Point and combined mutations in a minibinder against dihydrofolate reductase

The binder covers a surface of dihydrofolate reductase from the PVC group made of two loop regions and neighboring helices, where leucine, proline and phenylalanine side chains lie among lysines and arginines. The 69-residue minibinder meets this surface mainly through its first two helices.

Target sequence: MIAIVARSENGVIGKDGGLPWRCKGDLQFFKRTTMDRKIVVGRTTFEGLPPLKGRDIYVLTRNPDARFENATAVSNPADVPADAIICGGAAIYDLMIPQCDQLLVTTVKKAVEGDTFFNSQWLDGFEPTETIEETDEYSIVSYKRNL

Starting binder sequence: MSLNGFLTYMRMLLINLVSDEAYDRLEEELTRAGARNDQAVLDFLNSLIRDYGDSAFDQARDIFRRMIQ

Backbone model:
């Protein structure tokens, strides 16, 4: 199981239901990484997404009666597919990163104000293994769990 | 939906359903007119509906219209 997350230099991952930065490279990376894959999001993140063709979307929610157009509701974390990509938000990362063996972390090279933050504990037990991309505006780093 | 939420929605929509060029056109328009120019945003959305005809762009316009009321 893999998690993908973008953060600012000062650890922001969201503001007002969106990203408080422009980073085309991160959006391109998200698209190519998640294409033809199963992705897992929380309800709030799902409600802010446009249609994402080619992705099999799972919405992890504690409401067992929840139904979503063009997505599969999951109420038990144990029912999340083992080959899924965890795409947030913060509560879903808190819950699912312990199940992940790889993290793909984009760091946008600017400090911004936000209301949702990267938890430094998400990286506990992980080591950086590869810099996938490096530009003046952002970096993308793969982390793998130390076993 | 907030303005920041809507712009994130649009950026993802254009990258995922249209092209890198369409994304660049949005960013150029926002630089030229500013994100607070409601008519410029509506004109851009109407051009997407005209050029591509996908119901996702009609939905984006409906979201934006509700935001600015």
């Amino acid at each position: 199981m893999i998690a993908i997350v973008a953060r600012s230099e000062n650890g922001v991952i969201g503001k007002d239901g969106g990203l408080p930065w422009r980073c085309k490279g991160d959006l391109q990376f998200f698209k190519r990484t998640t294409m033809d894959r199963k992705i897992v999001v929380g309800r709030t993140t799902f409600e802010g997404l446009p249609p994402l063709k080619g992705r099999d979307i799972y919405v992890l929610t504690r409401n067992p009666d929840a139904r979503f157009e063009n997505a599969t509701a999951v109420s038990n974390p144990a029912d999340v597919p083992a080959d899924a990509i965890i795409c947030g938000g913060a509560a879903i990362y808190d819950l699912m990163i312990p199940q992940c063996d790889q993290l793909l972390v984009t760091t946008v090279k600017k400090a911004v104000e936000g209301d949702t933050f990267f938890n430094s504990q998400w990286l506990d037990g992980f080591e950086p293994t590869e810099t996938i991309e490096e530009t003046d505006e952002y970096s993308i780093v793969s982390y793998k769990r130390n076993l | 939906m907030s303005l920041n939420g809507f712009l994130t929605y649009m950026r993802m929509l254009l990258i995922n359903l249209v092209s890198d060029e369409a994304y660049d056109r949005l960013e150029e328009e926002l630089t030229r007119a500013g994100a607070r120019n409601d008519q410029a945003v509506l004109d851009f959305l109407n051009s997407l509906i005209r050029d591509y005809g996908d119901s996702a762009f009609d939905q984006a316009r409906d979201i934006f219209r509700r935001m600015i009321q």

Every structure and binding outcome here comes from computation, not experiment. Each mutant is built on and compared with the parent sequence, the best design up to that point. Mutations are always in the binder, and target residues are labeled as such.

1. R11->E reverses the charge of a helix 1 arginine that lies against the like-charged target R22. It yields a looser predicted binder than the parent sequence. E11 forms a salt bridge with target R22 and touches target L27, but binder E27 stops packing against R22. The new acid may compete for an arginine that already has a partner.

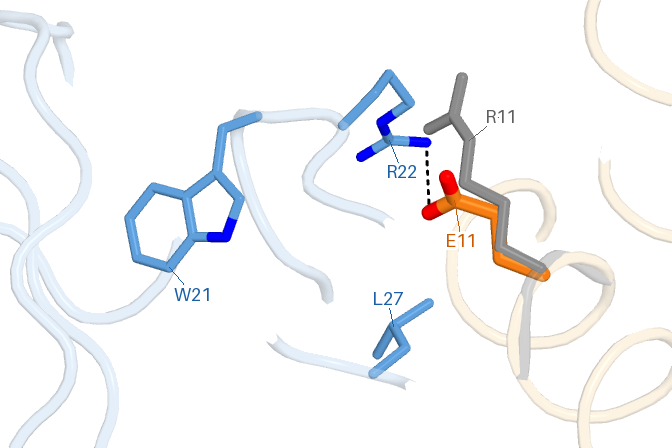
R11->E near target W21, R22 and L27, with the old side chain gray, the new one orange and target residues blue. Here and below, any dashes link polar atoms that lie close in one sampled model; the text counts only contacts that most of the models share.

2. E27->K replaces the helix 2 glutamate that packs and forms a salt bridge with target R22. It leaves the modelled hold on the target far looser. K27 finds no stable contact, probably because a complementary charge has become a repelling one.

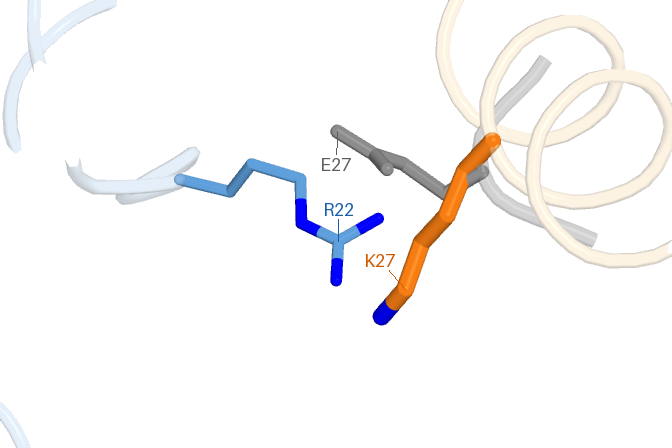
E27->K beside target R22.

3. Y9->W enlarges a helix 1 ring resting on target L49 and P50. Predicted binding goes down. W9 keeps both contacts and adds a hydrogen bond to the backbone of target L49, so the contacts do not explain the decline.

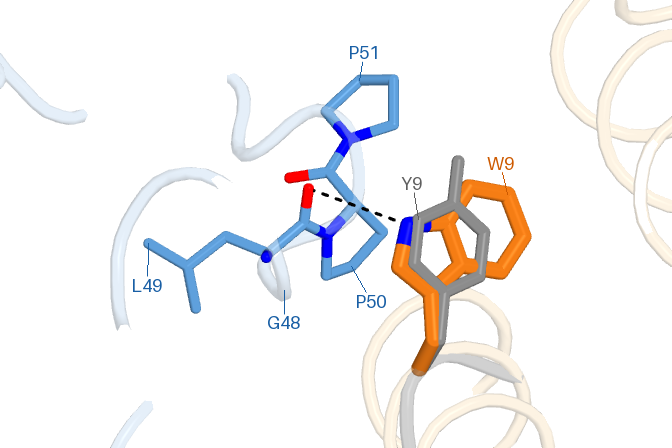
Y9->W with target G48, L49, P50 and P51.

4. N4->W replaces a helix 1 asparagine hydrogen-bonded to the backbone of target K15. The mutant is predicted to bind more loosely. W4 lies against target K15 and P20 without that bond, and binder T8 loses contact with target G18. A small polar group appears to suit this loop better than a broad ring.

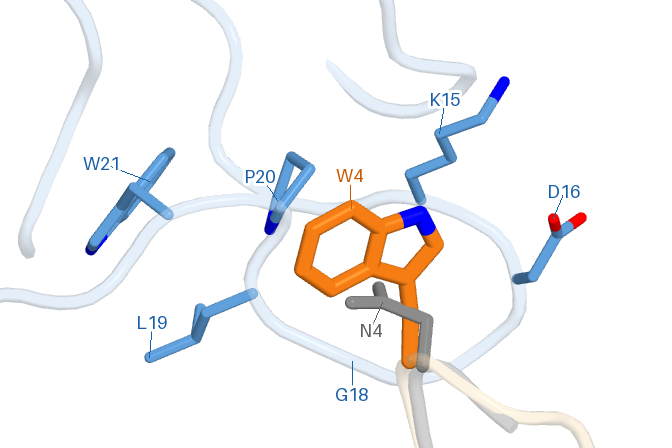
N4->W at the target loop containing K15, G18 and P20.

5. D20->W changes a helix 2 aspartate that touches target K24 and hydrogen-bonds to target Q28. It is expected to weaken the complex greatly. W20 touches both residues but makes no hydrogen bond, and its bulk may be hard to accommodate against the target helix.

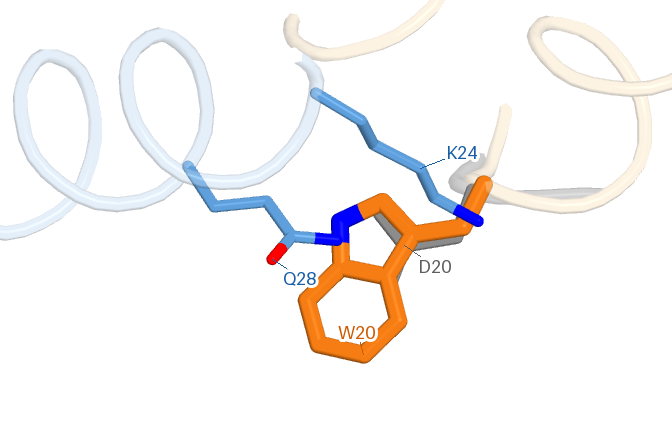
D20->W with target K24 and Q28.

6. M12->S, D24->S and E27->K together alter a methionine packed against target F30, L49 and P50 and two acids paired with target K24 and R22, respectively. They yield a far looser predicted binder. No reliable bound arrangement emerges. Losing nonpolar bulk and two charge pairs is a plausible cause, although E27->K is very damaging alone and the serines cannot be judged separately.

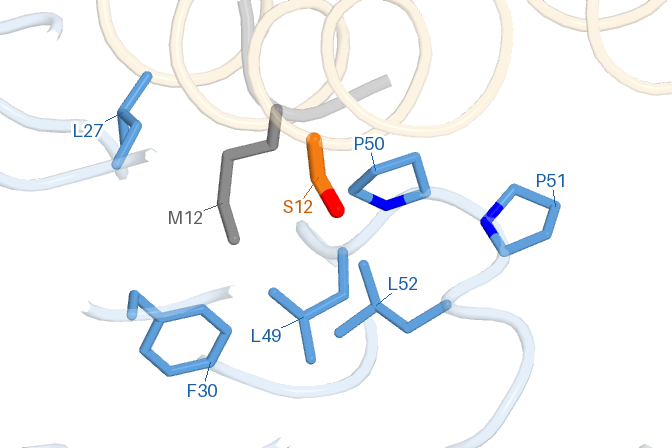
M12->S, overlaid on the parent pose, near target F30, L49 and P50.

7. E27->R places an arginine where glutamate pairs with target R22. The computed hold becomes far looser. The mutant cannot be placed on the target with confidence, and as with lysine, repulsion from R22 is the likely reason.

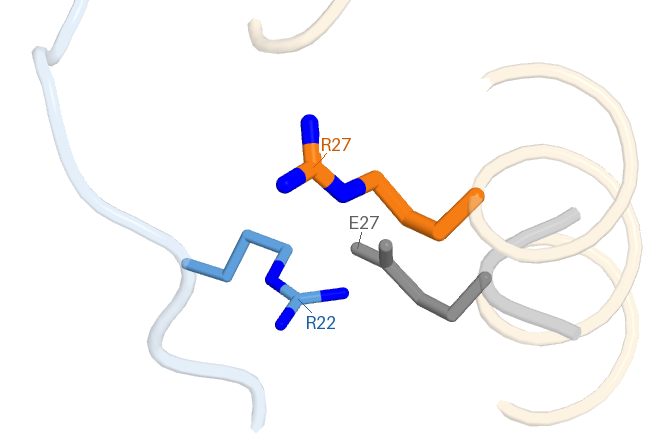
E27->R, overlaid on the parent pose, beside target R22.

8. L17->D puts an acid in place of a helix 1 leucine that touches target K53. Predicted binding goes up. D17 forms a salt bridge with target R55 and hydrogen-bonds to the backbone of target L52 and K53, suggesting that this basic loop offers more to a carboxylate than to a hydrocarbon. This mutant replaces the start as the parent sequence.

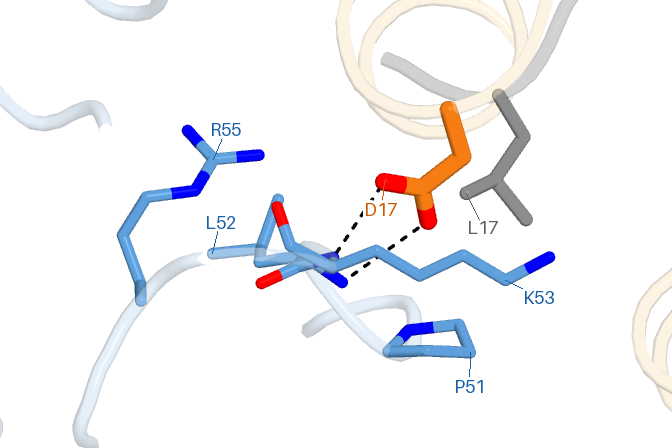
L17->D with target P51, L52, K53 and R55.

9. N16->E changes a helix 1 asparagine that contacts target K31, L52 and R55 and hydrogen-bonds to the last. It likely makes the binder looser, according to the model. E16 gains a salt bridge with target R55, while binder D17 trades its backbone hydrogen bonds for a salt bridge with target K53. The adjacent acids may interfere with each other in this background.

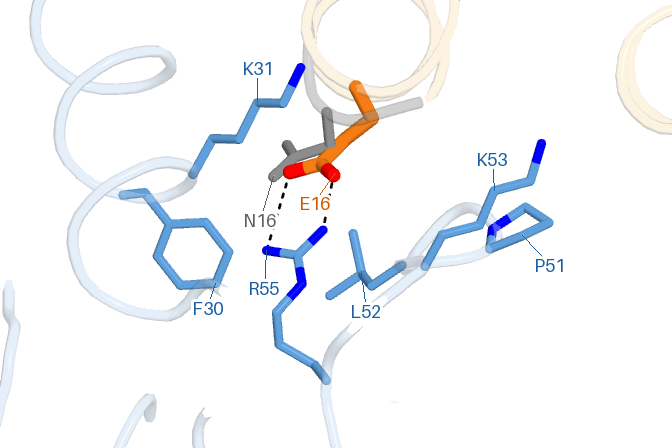
N16->E with target K31, L52, K53 and R55.

10. S2->T, I15->R and D17->L come together. S2, in the opening loop, bonds to the backbone of target D16; I15, in helix 1, touches target K24, L27, Q28 and K31; and D17 engages target L52, K53 and R55. The complex is expected to stay about as strong. T2 keeps its bond, R15 hydrogen-bonds to target Q28, L17 has no lasting contact, and binder E28 pairs with target R22. Gains and losses may cancel, and the parent sequence stays.

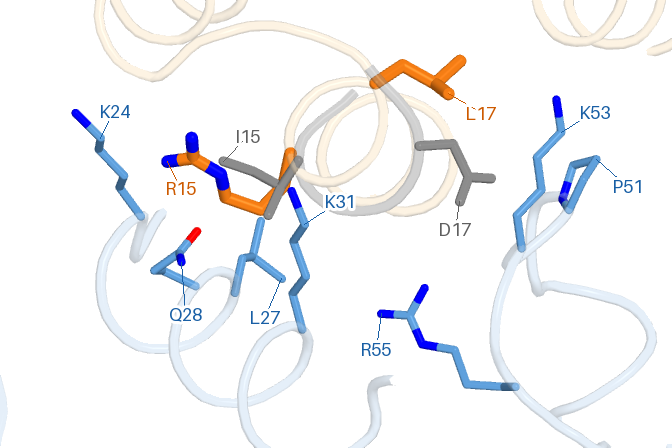
I15->R and D17->L with target K24, Q28, K53 and R55.

11. R11->I removes the positive charge lying against target R22. It yields a looser predicted binder. I11 touches target L27 instead, while binder M12 and I15 lose their packing with target L49 and K31, respectively. Together with mutant 1, this suggests that the fit of arginine outweighs its apparent charge conflict.

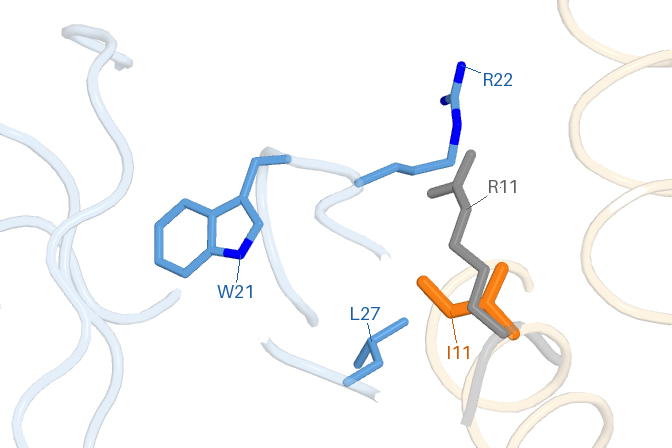
R11->I near target W21, R22 and L27.

12. N16->Y, D17->A and E27->F replace two polar partners of target R55 and the acid paired with target R22. They leave the modelled hold far looser. Y16 preserves the asparagine's contacts, A17 has none that persist, and F27 merely rests on target R22. The loss of two salt bridges is a likely cause, though the mutations cannot be separated.

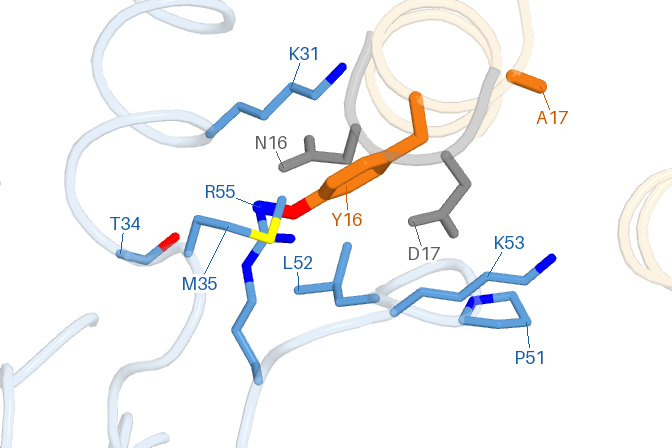
N16->Y and D17->A with target K31, L52, K53 and R55.

13. S2->N, N16->Y and D24->P alter residues that bond to target D16, R55 and K24, respectively. Predicted binding falls sharply. No dependable pose is found. Proline cannot make the salt bridge and may distort helix 2, but its share of the effect is unknown.

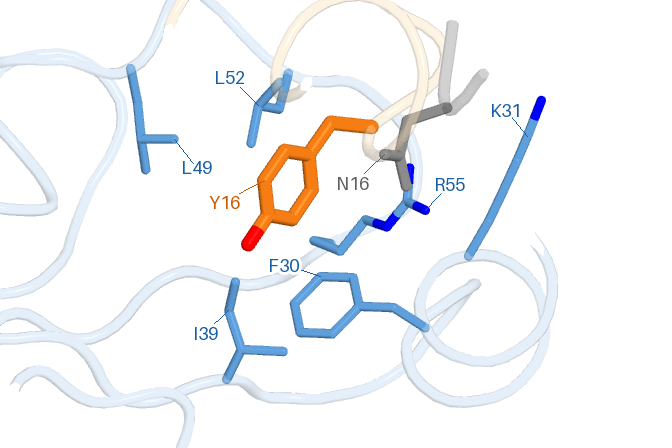
N16->Y with target F30, K31, L52 and R55.

14. I15->A trims the side chain that touches target K24, L27, Q28 and K31. The mutant is predicted to bind more tightly and becomes the parent sequence. A15 retains only the contact with target L27 and its own backbone hydrogen bond to target K31. Binder Y9 and M12 now reach target G48 and L52, respectively, while N16 and D17 lose some contacts. Helix 1 may settle differently, but the contacts give no clear explanation.

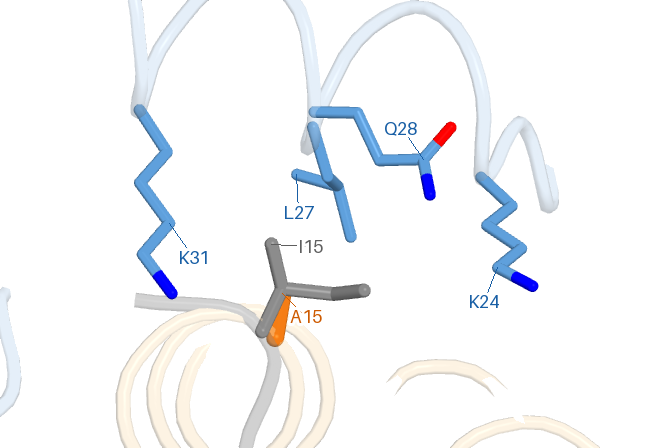
I15->A with target K24, L27, Q28 and K31.

15. E27->R, now in the new parent sequence, again replaces the salt-bridge partner of target R22. It is expected to weaken the complex greatly. The pose is once more uncertain, consistent with charge repulsion in either background.

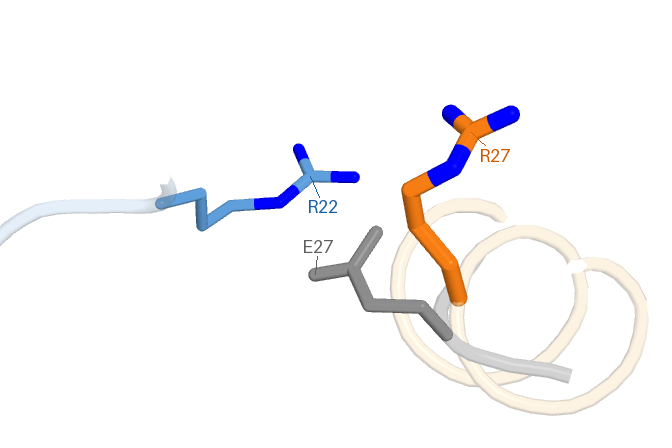
E27->R, superimposed on the parent pose, next to target R22.

16. A15->I, N16->E and S55->P change an alanine touching target L27, an asparagine bonded to target K31 and R55, and a helix 4 serine with no regular target contact. They yield a tighter predicted binder, and all three are carried forward. I15 regains packing with target Q28 and K31, E16 pairs with target R55, and binder D20 pairs with target K24. Only P55 distinguishes this sequence from mutant 9, so the proline matters in this background. It makes no stable target contact and may act through the binder's own conformation.

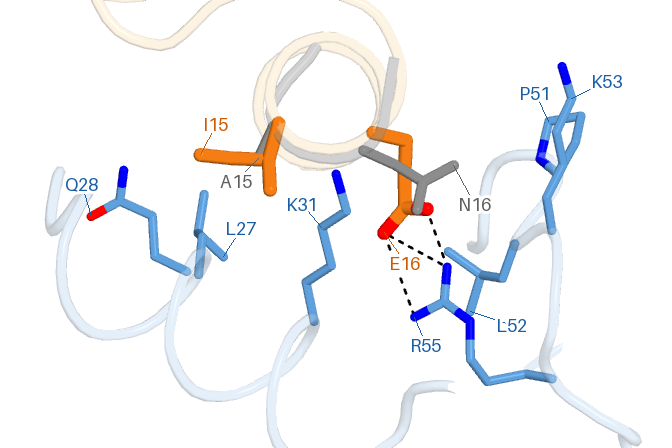
N16->E and A15->I with target L27, Q28, K31, L52 and R55.

17. S2->N, N4->W and I15->E replace two residues bonded to the target backbone at K15, D16 and L19, and the isoleucine against target L27, Q28 and K31. They leave the computed hold far looser. N2 and W4 touch the loop without hydrogen bonds, and E15 keeps only target L27. The lost bonds at all three sites may add up.

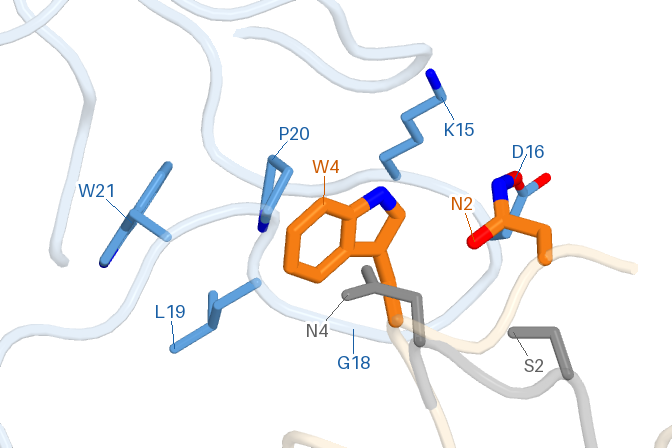
N4->W and S2->N with target K15, D16, G18 and P20.

18. D20->V removes an acid that pairs with target K24 and hydrogen-bonds to target Q28. Predicted binding is essentially flat, and the parent sequence is kept. V20 only grazes those residues. The polar contacts thus appear dispensable here, which points to size as the problem with tryptophan.

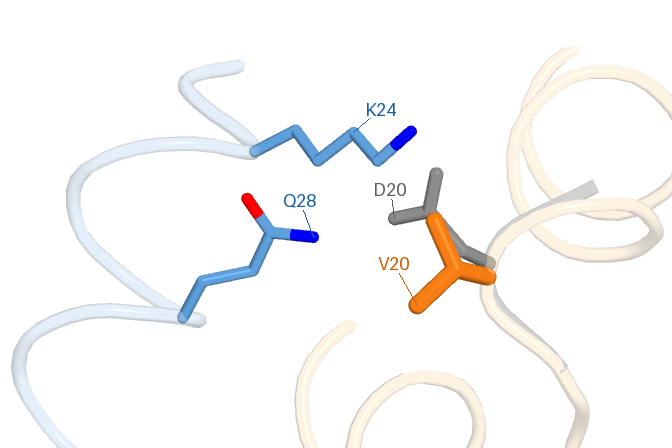
D20->V with target K24 and Q28.

19. I15->M, E27->D and R36->A change the isoleucine against target L27, Q28 and K31, an acid paired with target R22, and a helix 2 arginine without a lasting target contact. The binder is predicted to be neither tighter nor looser, so the parent sequence stands. M15 makes the same contacts and D27 keeps the salt bridge, suggesting that charge matters more than length at position 27.

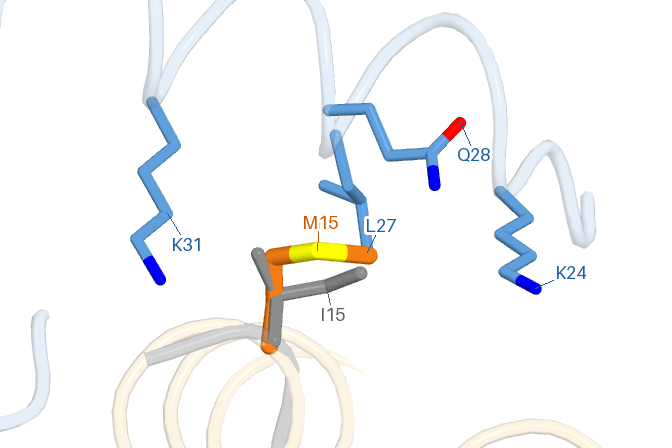
I15->M with target K24, L27, Q28 and K31.

Mutant 16 is the best design overall. It differs from the start by N16->E, L17->D and S55->P, has a confidently modelled interface, and is predicted to bind far more tightly.

Final binder sequence: MSLNGFLTYMRMLLIEDVSDEAYDRLEEELTRAGARNDQAVLDFLNSLIRDYGDPAFDQARDIFRRMIQ

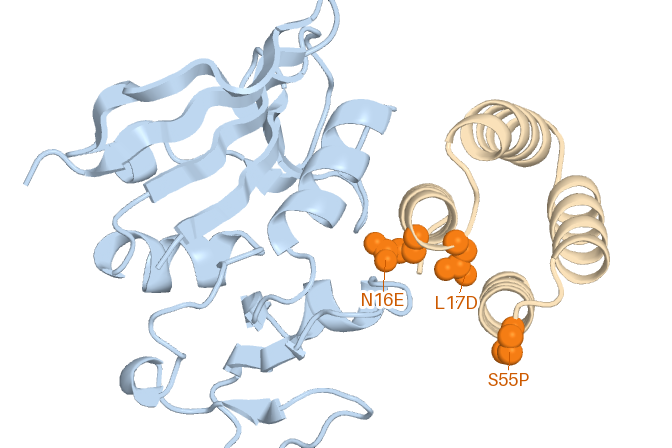
The final complex, with the target pale blue, the binder pale orange and the side chains that differ from the start as orange spheres.

The predictions favor a binder whose first helix lays Y9, M12 and L13 over the nonpolar patch of target F30, L49 and P50, while the small polar S2, N4 and T8 hydrogen-bond to the target backbone between K15 and L19. They prefer arginine at binder position 11 to glutamate or isoleucine, and accept alanine, isoleucine or methionine at position 15.

Around this center, they favor acids facing the target's basic residues. The clearest case is binder position 27 opposite target R22, with D24 also pairing with target K24. Near target R55, the benefit depends on context: binder D17 helps when introduced but has no steady contact in the final model, and E16 is part of an improvement only alongside P55. The changes to avoid are a positive charge at binder position 27, tryptophan at positions 4, 9 or 20, and the removal of several polar anchors at once. An added contact alone does not ensure tighter predicted binding.